The target is proteasome assembly chaperone 3.

Target sequence: MEGRSLVISKQKTAVVCGVPTQVVCTAFSSRILVMVSELGKMGTLVSLEPSSVTRDIGKPVLTTEVLLGKDEPLIHVFTTWWHLCFKKLENRAILLALATKDKSMEVVKTLKKVIQTCQVW

Starting minibinder: GKVIVKKVKLLRKKGKFQVYQVDLLVTFKDEKGEIEKEVNLKVIVLLKNGVVDAVILQPTKEVSQDDYKNLVTNYATELFNALIDYFAN

In silico complex, binder last:
């Protein structure tokens, strides 16, 4: 670990439902950052952490916390649905910076595909 | 590529976050050779138990979109390591 990069980052720019959008995925030591940015803005910052609680029926409960910005219901739908689609996370926490004006399911589905091209996990 | 942290100014603390304005000296490479440029970023440092847990980048109005894109596309590893090394101490 000493003298080695602990950070891997990939970036992709794509047009998402008509809007130029930048996606950056960065793997830190214990956390994965996913940034989705329209027009260079940070937007809402959300932490997704696996619960350390019981393993009832196989899956840990995800804990979602809005660290900065507005807590909107669609943020939780986006983050929960998104996390469930990425099985290789292996209990690592995710930090999501989401700066899209449109948070429709069409945008979410398109972002999932773009994020997969930037996958660093 | 080479990324050096030149100047750091704390802008704000909020909970687990520290928000900084950071001036970088970046050596970009292209077909013509190397060029040094100053790049200004807003850098958000997430702390966990007093230790740097994540680093989040935002461009500022001072950096061109081309330079920011080049930096985060082609020099991301150098950039994040320089920032983490700076803020870890």
């Amino acid at each position: 670990m000493e003298g080695r990069s602990l950070v891997i980052s990939k970036q992709k720019t794509a047009v998402v439902c008509g809007v130029p959008t930048q996606v950056v995925c960065t793997a830190f030591s214990s956390r994965i950052l996913v940034m989705v940015s329209e027009l260079g803005k940070m937007g809402t910052l959300v932490s997704l952490e696996p619960s350390s609680v019981t393993r009832d029926i196989g899956k840990p409960v995800l804990t979602t916390e809005v660290l900065l910005g507005k807590d909107e219901p669609l943020i939780h739908v986006f983050t929960t649905w998104w996390h469930l689609c990425f099985k290789k996370l292996e209990n690592r926490a995710i930090l999501l910076a989401l700066a899209t004006k449109d948070k429709s399911m069409e945008v979410v589905k398109t972002l999932k595909k773009v994020i997969q091209t930037c996958q660093v996990w | 590529g080479k990324v050096i942290v030149k100047k750091v100014k704390l802008l704000r603390k909020k909970g687990k976050f520290q928000v900084y304005q950071v001036d970088l000296l970046v050596t970009f490479k292209d077909e013509k050779g190397e060029i040094e440029k100053e790049v200004n970023l807003k850098v958000i440092v997430l702390l966990k138990n007093g230790v740097v847990d994540a680093v989040i980048l935002q461009p500022t109005k001072e950096v061109s979109q081309d330079d920011y894109k080049n930096l985060v596309t082609n020099y991301a590893t150098e950039l994040f390591n320089a920032l983490i090394d700076y803020f870890a101490n």

Every structure and outcome here is a computer prediction, and none has been confirmed by experiment.

## Thr77Leu

The first variant changes Thr77, a residue in the binder's helix that only grazes target Val7. Compared with the parent, meaning the best design so far, Thr77Leu is predicted to bind more weakly and is dropped. The variant has no reliable placement on the target, so its contacts cannot explain the loss.

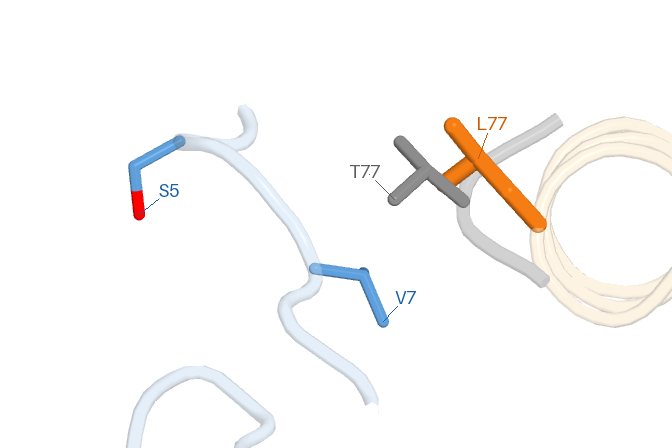
Thr77Leu near target Ser5 and Val7, with the old side chain in gray, the new one in orange and target residues in blue. Only one of the repeated predictions is pictured each time, with dashes for its possible hydrogen bonds; the text counts only contacts that most of the models share.

## Ile56Pro

Ile56 sits in a binder loop, against the target's hydrophobic Leu33, Leu45 and Leu95. Swapping in proline is expected to make a far stronger binder, and this variant becomes the parent.

Pro56 keeps target Leu33 and Leu95 and trades Leu45 for Met42. The binder shifts, giving up a hydrogen bond to target Gln11, while its Arg12 and Lys14 gain hydrogen bonds to the target backbone at Leu67 and Val66. Proline restricts its own backbone, so it may hold the loop in a shape that seats the whole binder better.

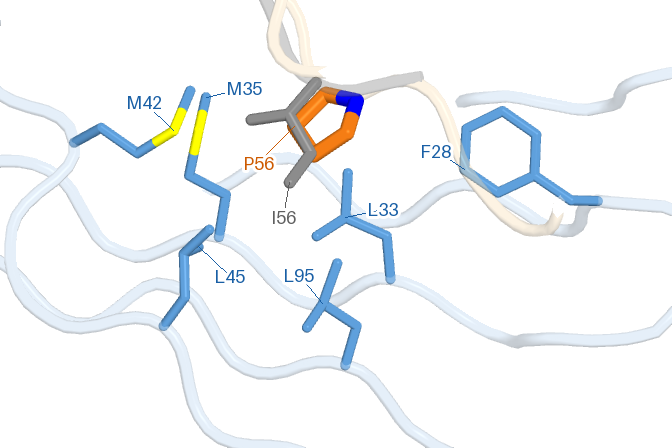
Ile56Pro among target Leu33, Met42, Leu45 and Leu95.

## Leu46Tyr and Pro59Ala

Leu46, on the binder's third strand, touches target Arg31, Leu67 and Leu95, while loop residue Pro59 rests on target Met35, Gly40 and Lys41. According to the prediction, Leu46Tyr with Pro59Ala makes the binder far worse at holding the target.

Tyr46 hydrogen-bonds to Arg31 but leaves both leucines, and Ala59 only brushes Gly40. Lost packing at either site could be responsible.

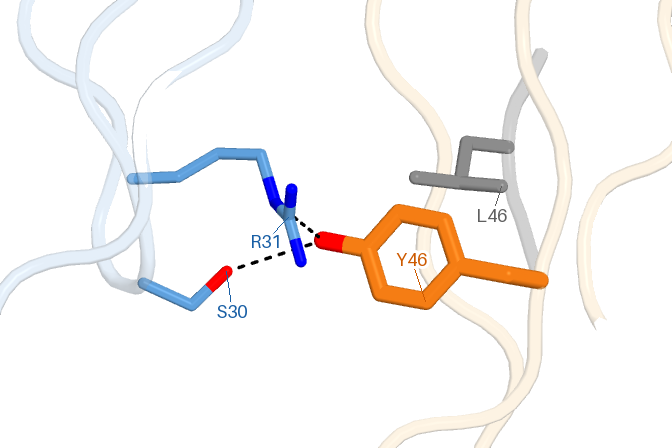
Leu46Tyr beside target Ser30 and Arg31, with the parent overlaid on the variant's pose.

## Asp53Trp and Asn81Arg

On the binder's fourth strand, Asp53 forms a salt bridge with target Arg31. In its helix, Asn81 touches target Arg4 and hydrogen-bonds to the backbone of Ser5. With Asp53Trp and Asn81Arg, computed binding comes out far weaker than for the parent.

No dependable pose emerges. Tryptophan cannot form the salt bridge, and the new arginine might repel target Arg4, so both mutations are suspects.

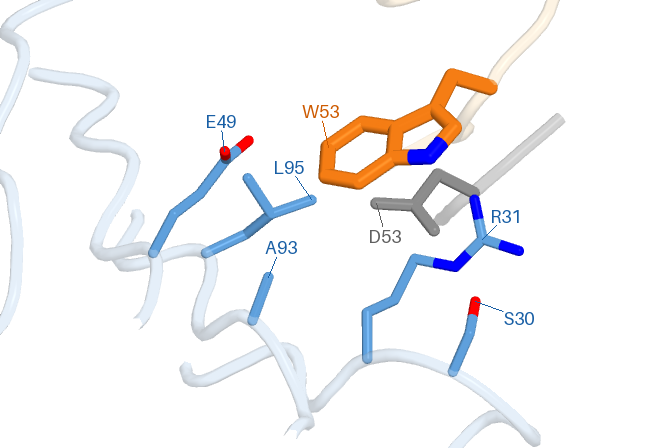
Asp53Trp with target Ser30, Arg31, Glu49 and Leu95.

## Leu46Ala and Lys48Gly

Two side chains on the binder's third strand are cut back here. Leu46 lies against target Arg31, Leu67 and Leu95, and Lys48 pairs with target Glu49 while sitting near the like-charged Arg31. In terms of predicted binding, the variant is severely impaired.

Its position on the target is uncertain. Losing both packing and a salt bridge probably outweighs any relief from repulsion, and glycine may also loosen the strand.

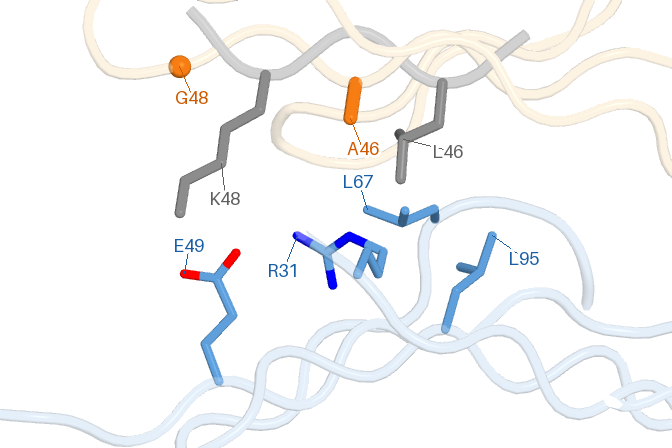
Leu46Ala and Lys48Gly overlaid on the parent's pose, with target Arg31, Glu49, Leu67 and Leu95.

## Val55Tyr and Ile84Tyr

Binder loop residue Val55 leans on target Phe28, and helix residue Ile84 just reaches target Ser5. Against the parent, the double tyrosine variant is predicted to be about equivalent, and it is not kept.

Tyr55 still meets Phe28, Tyr84 finds no lasting partner, and binder Pro56 slips off target Leu95. The extra bulk seems to buy nothing.

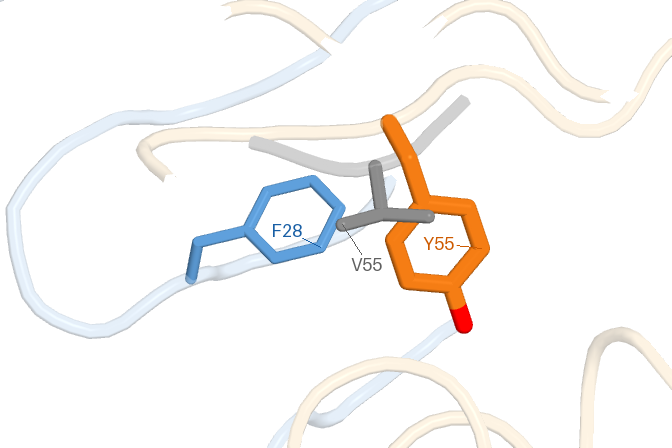
Val55Tyr next to target Phe28.

## Lys69Ile and Phe80Tyr

Both mutations fall in the binder's helix, where Lys69 touches target Gln11 and Phe80 nestles against target Ser5, Val7 and Phe28. Swapping in Lys69Ile and Phe80Tyr is predicted to leave the binder stronger, and both pass into the new parent.

The new side chains keep the same partners, so the contacts offer no clear explanation. Isoleucine may fit Gln11 more snugly than a flexible lysine, or tyrosine's hydroxyl may suit the polar edge near Ser5. Neither mutation can be credited alone.

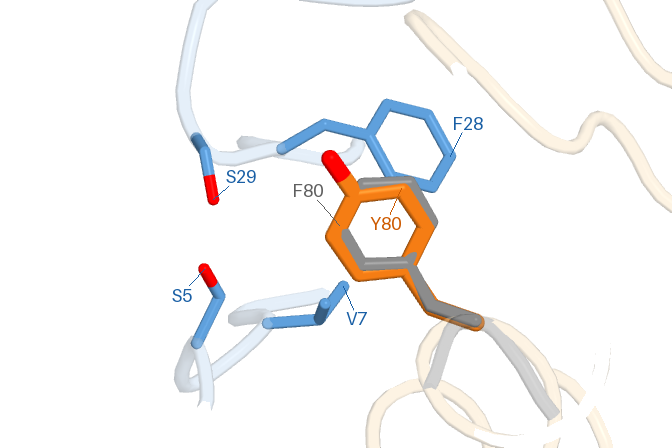
Phe80Tyr with target Ser5, Val7, Phe28 and Ser29.

## Pro59Phe and Gln65Glu

Binder Pro59 covers target Met35, Gly40 and Lys41, while Gln65 in the helix skims target Thr13 and Gln22. The prediction says that Pro59Phe with Gln65Glu makes the binder worse at holding the target.

Despite its size, Phe59 retains only Gly40, and Glu65 makes faint contact with Thr13. A poorer loop fit, the added charge or both may be at work.

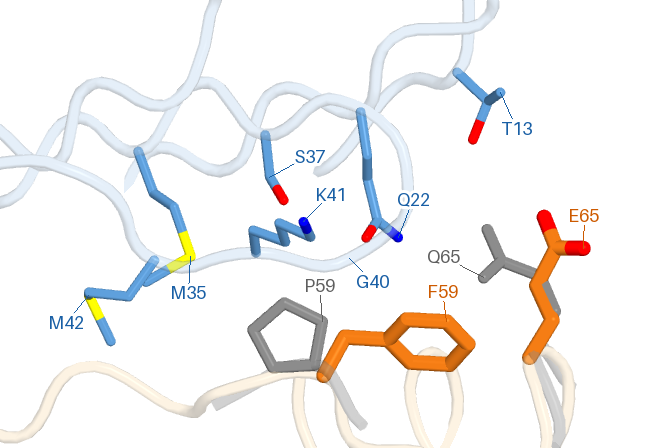
Pro59Phe and Gln65Glu near target Thr13, Gln22, Met35, Gly40 and Lys41.

## Gln65Tyr

Now binder Gln65, with its light touch on target Thr13 and Gln22, changes alone. With Gln65Tyr, modelled binding comes out weaker than for the parent.

The ring settles against target Gln22 and Gly40, but binder Tyr68 loses Gln22, and binder Val72 loses both its packing on target Val24 and its backbone hydrogen bond to target Ser9. The local gain appears to unseat the next turns of the helix.

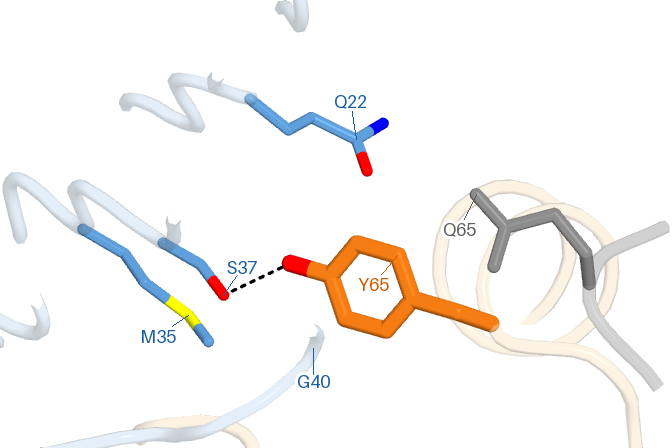
Gln65Tyr near target Gln22, Met35 and Gly40, with the parent overlaid on the variant's pose.

## Pro59Phe and Ile84Lys

Phenylalanine again replaces the binder proline that covers target Met35, Gly40 and Lys41. This time it comes with lysine in place of binder Ile84, which has no stable contact. For predicted binding, the variant is essentially unchanged, so the parent stays.

Phe59 again keeps only Gly40, while Lys84 hydrogen-bonds to target Ser5 and the backbone of target Gly3. These bonds may offset a loss in the loop, though neither mutation is tested alone.

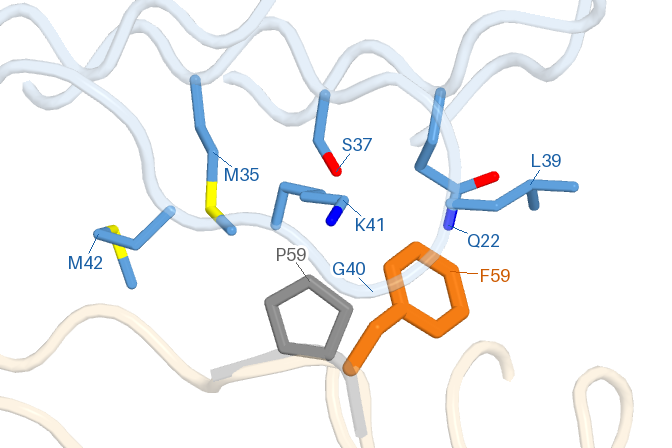
Pro59Phe with target Met35, Gly40, Lys41 and Met42.

## Asp53Glu and Ala76Lys

Binder Asp53 pairs with target Arg31, and the small Ala76 in the helix sits against target Val7. Relative to the parent, Asp53Glu with Ala76Lys is predicted to be far weaker.

Glu53 keeps the salt bridge and adds a hydrogen bond to target Ser30, but it also approaches the negative target Glu49, which loses its salt bridge to binder Lys16. Lys76 still touches Val7. Charge repulsion is one plausible cause, and a long, charged side chain on a hydrophobic spot is another.

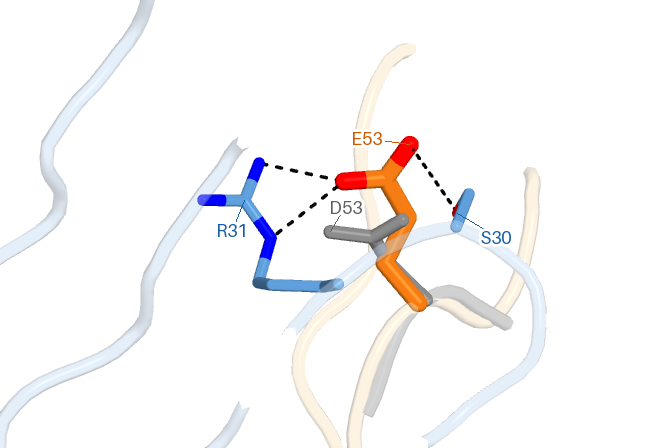
Asp53Glu beside target Ser30 and Arg31.

## Ala82Tyr

Ala82 lies in the binder's helix and makes no consistent contact with the target. Swapping in tyrosine is expected to leave an about equally good binder, and the mutation is not carried forward. Tyr82 finds no partner either, probably because this position lies outside the interface.

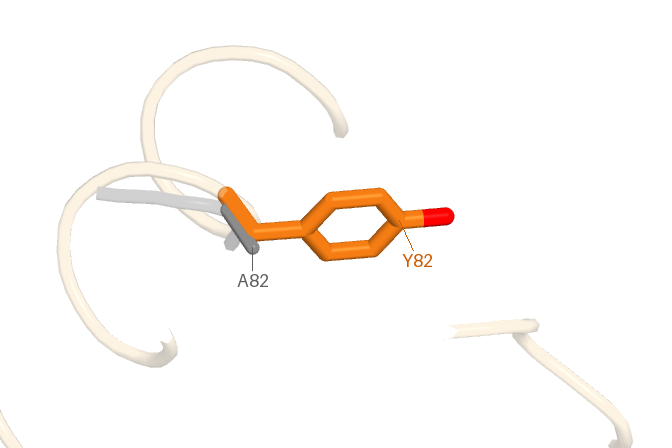
Ala82Tyr, with no target residue near enough to show.

## Leu46Gly and Tyr80Ile

Binder Leu46 contacts target Arg31, Leu67 and Leu95, and binder Tyr80 contacts target Ser5, Val7 and Phe28. According to the prediction, Leu46Gly with Tyr80Ile makes the binder much worse at holding the target.

Gly46 has no lasting contact and Ile80 keeps only Phe28. Other contacts rearrange, with binder Val55 reaching target Leu95, but this apparently cannot make up for thinning two packed patches at once.

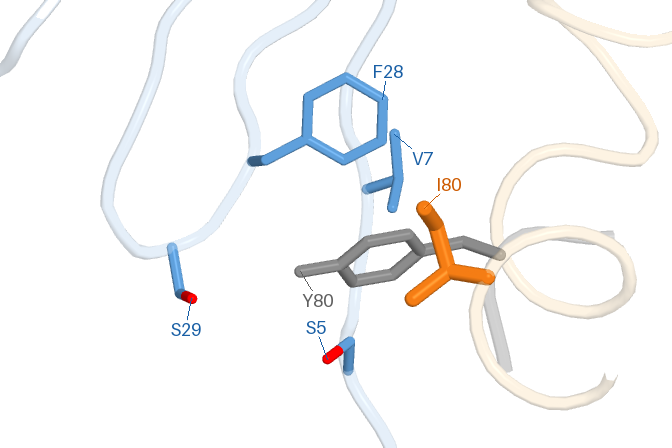
Tyr80Ile with target Ser5, Val7 and Phe28.

## Val55Phe and Asn81Asp

Binder Val55 touches target Phe28, while binder Asn81 lies against target Arg4 and hydrogen-bonds to the Ser5 backbone. With Val55Phe and Asn81Asp, predicted binding comes out far below the parent's.

Phe55 stays on Phe28, but Asp81 disengages despite the positive arginine nearby. Aspartate lacks asparagine's hydrogen bond donor, and an earlier variant tolerates a ring at binder position 55, so Asn81Asp is the likelier cause, though this is not isolated.

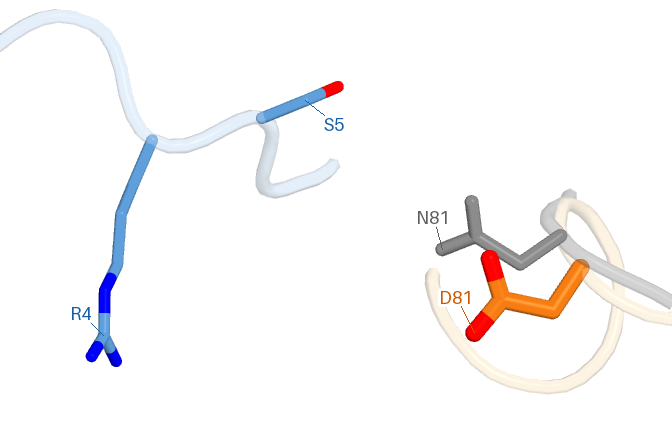
Asn81Asp near target Arg4 and Ser5.

## Tyr80Leu

Here the only change is at binder Tyr80, whose ring spans target Ser5, Val7 and Phe28. As far as computed binding goes, the Tyr80Leu variant is impaired.

Leu80 holds Val7 and Phe28 but misses Ser5, and farther away the salt bridge between binder Lys16 and target Glu49 disappears. Hydrophobicity alone seems insufficient here, and the reach and flat face of a ring probably matter.

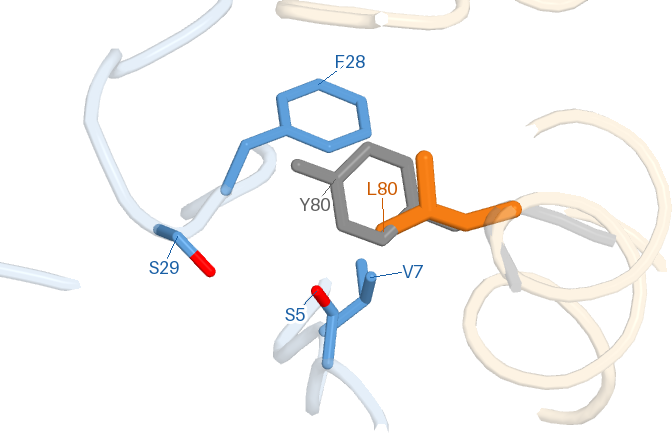
Tyr80Leu among target Ser5, Val7 and Phe28.

## Tyr80Ile and Asn81Phe

Between them, binder neighbors Tyr80 and Asn81 engage target Arg4, Ser5, Val7 and Phe28. Set against the parent, Tyr80Ile with Asn81Phe is predicted to be much weaker.

Neither new side chain stays in contact, and binder Pro56 and Gln58 both lose target Met42. Releasing this part of the helix may disturb the loop as well.

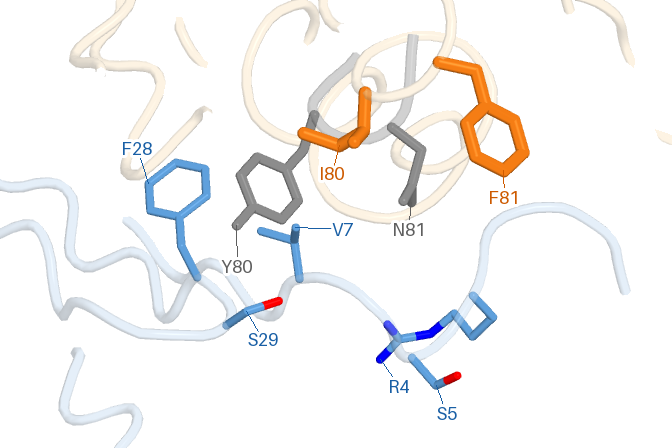
Tyr80Ile and Asn81Phe with target Arg4, Ser5, Val7 and Phe28.

## Leu57Phe

Leu57, in the binder loop next to Pro56, makes only glancing contact with target Met35 and Met42. Swapping in phenylalanine is predicted to leave a weaker binder.

Phe57 merely brushes Met35. So small a change in contacts does not explain the result, although the ring could be disturbing the loop's shape.

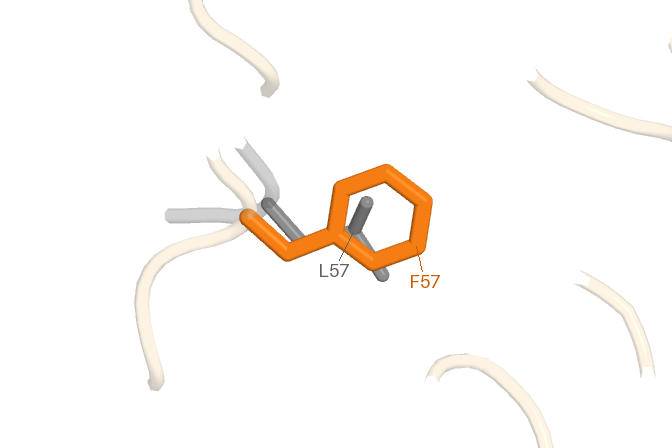
Leu57Phe, with no target residue close enough to be drawn.

## What this target wants

The best design overall carries Ile56Pro, Lys69Ile and Phe80Tyr. It is predicted to bind far better than the starting minibinder, and its interface is modelled with confidence.

Final sequence: GKVIVKKVKLLRKKGKFQVYQVDLLVTFKDEKGEIEKEVNLKVIVLLKNGVVDAVPLQPTKEVSQDDYINLVTNYATELYNALIDYFAN

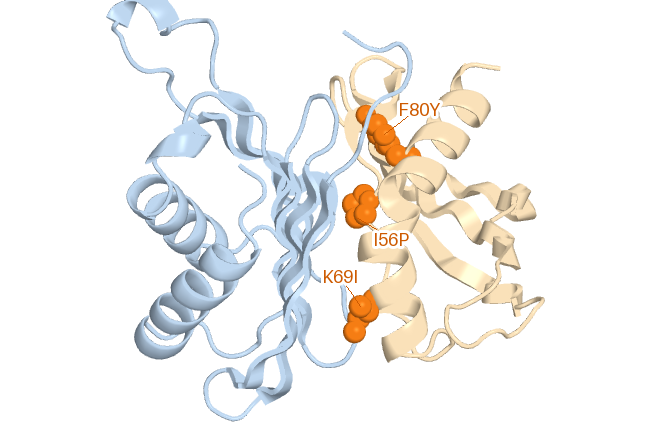
The final complex, with the target in pale blue, the binder in pale orange and the Ile56Pro, Lys69Ile and Phe80Tyr side chains as orange spheres.

The predictions favor compact, nonpolar side chains over the target's hydrophobic strands. The clearest case is proline at binder position 56, against target Leu33, Met42 and Leu95. Binder Leu46 and Pro59 extend this packing, although their replacements are only tested alongside other mutations.

Along the binder's helix, the favored arrangement has an aromatic ring at position 80 across target Ser5, Val7 and Phe28, accompanied by isoleucine at 69 and a small residue at 76. Binder Thr77 and Asn81 supply neutral, polar side chains that hydrogen-bond to the target backbone, which the binder's Arg12 and Lys14 also grip. Matched charges complete the fit, with binder Asp53 facing target Arg31 and binder Lys16 and Lys48 facing target Glu49.

The predictions argue against leucine at binder positions 77 or 80, phenylalanine at 57 and tyrosine at 65. Every variant that replaces binder Leu46, Asp53 or Asn81 also fares far worse, always as part of a pair. Added bulk brings no predicted gain at binder positions 55, 82 or 84, and a new contact seems worth having only if the existing ones stay in place.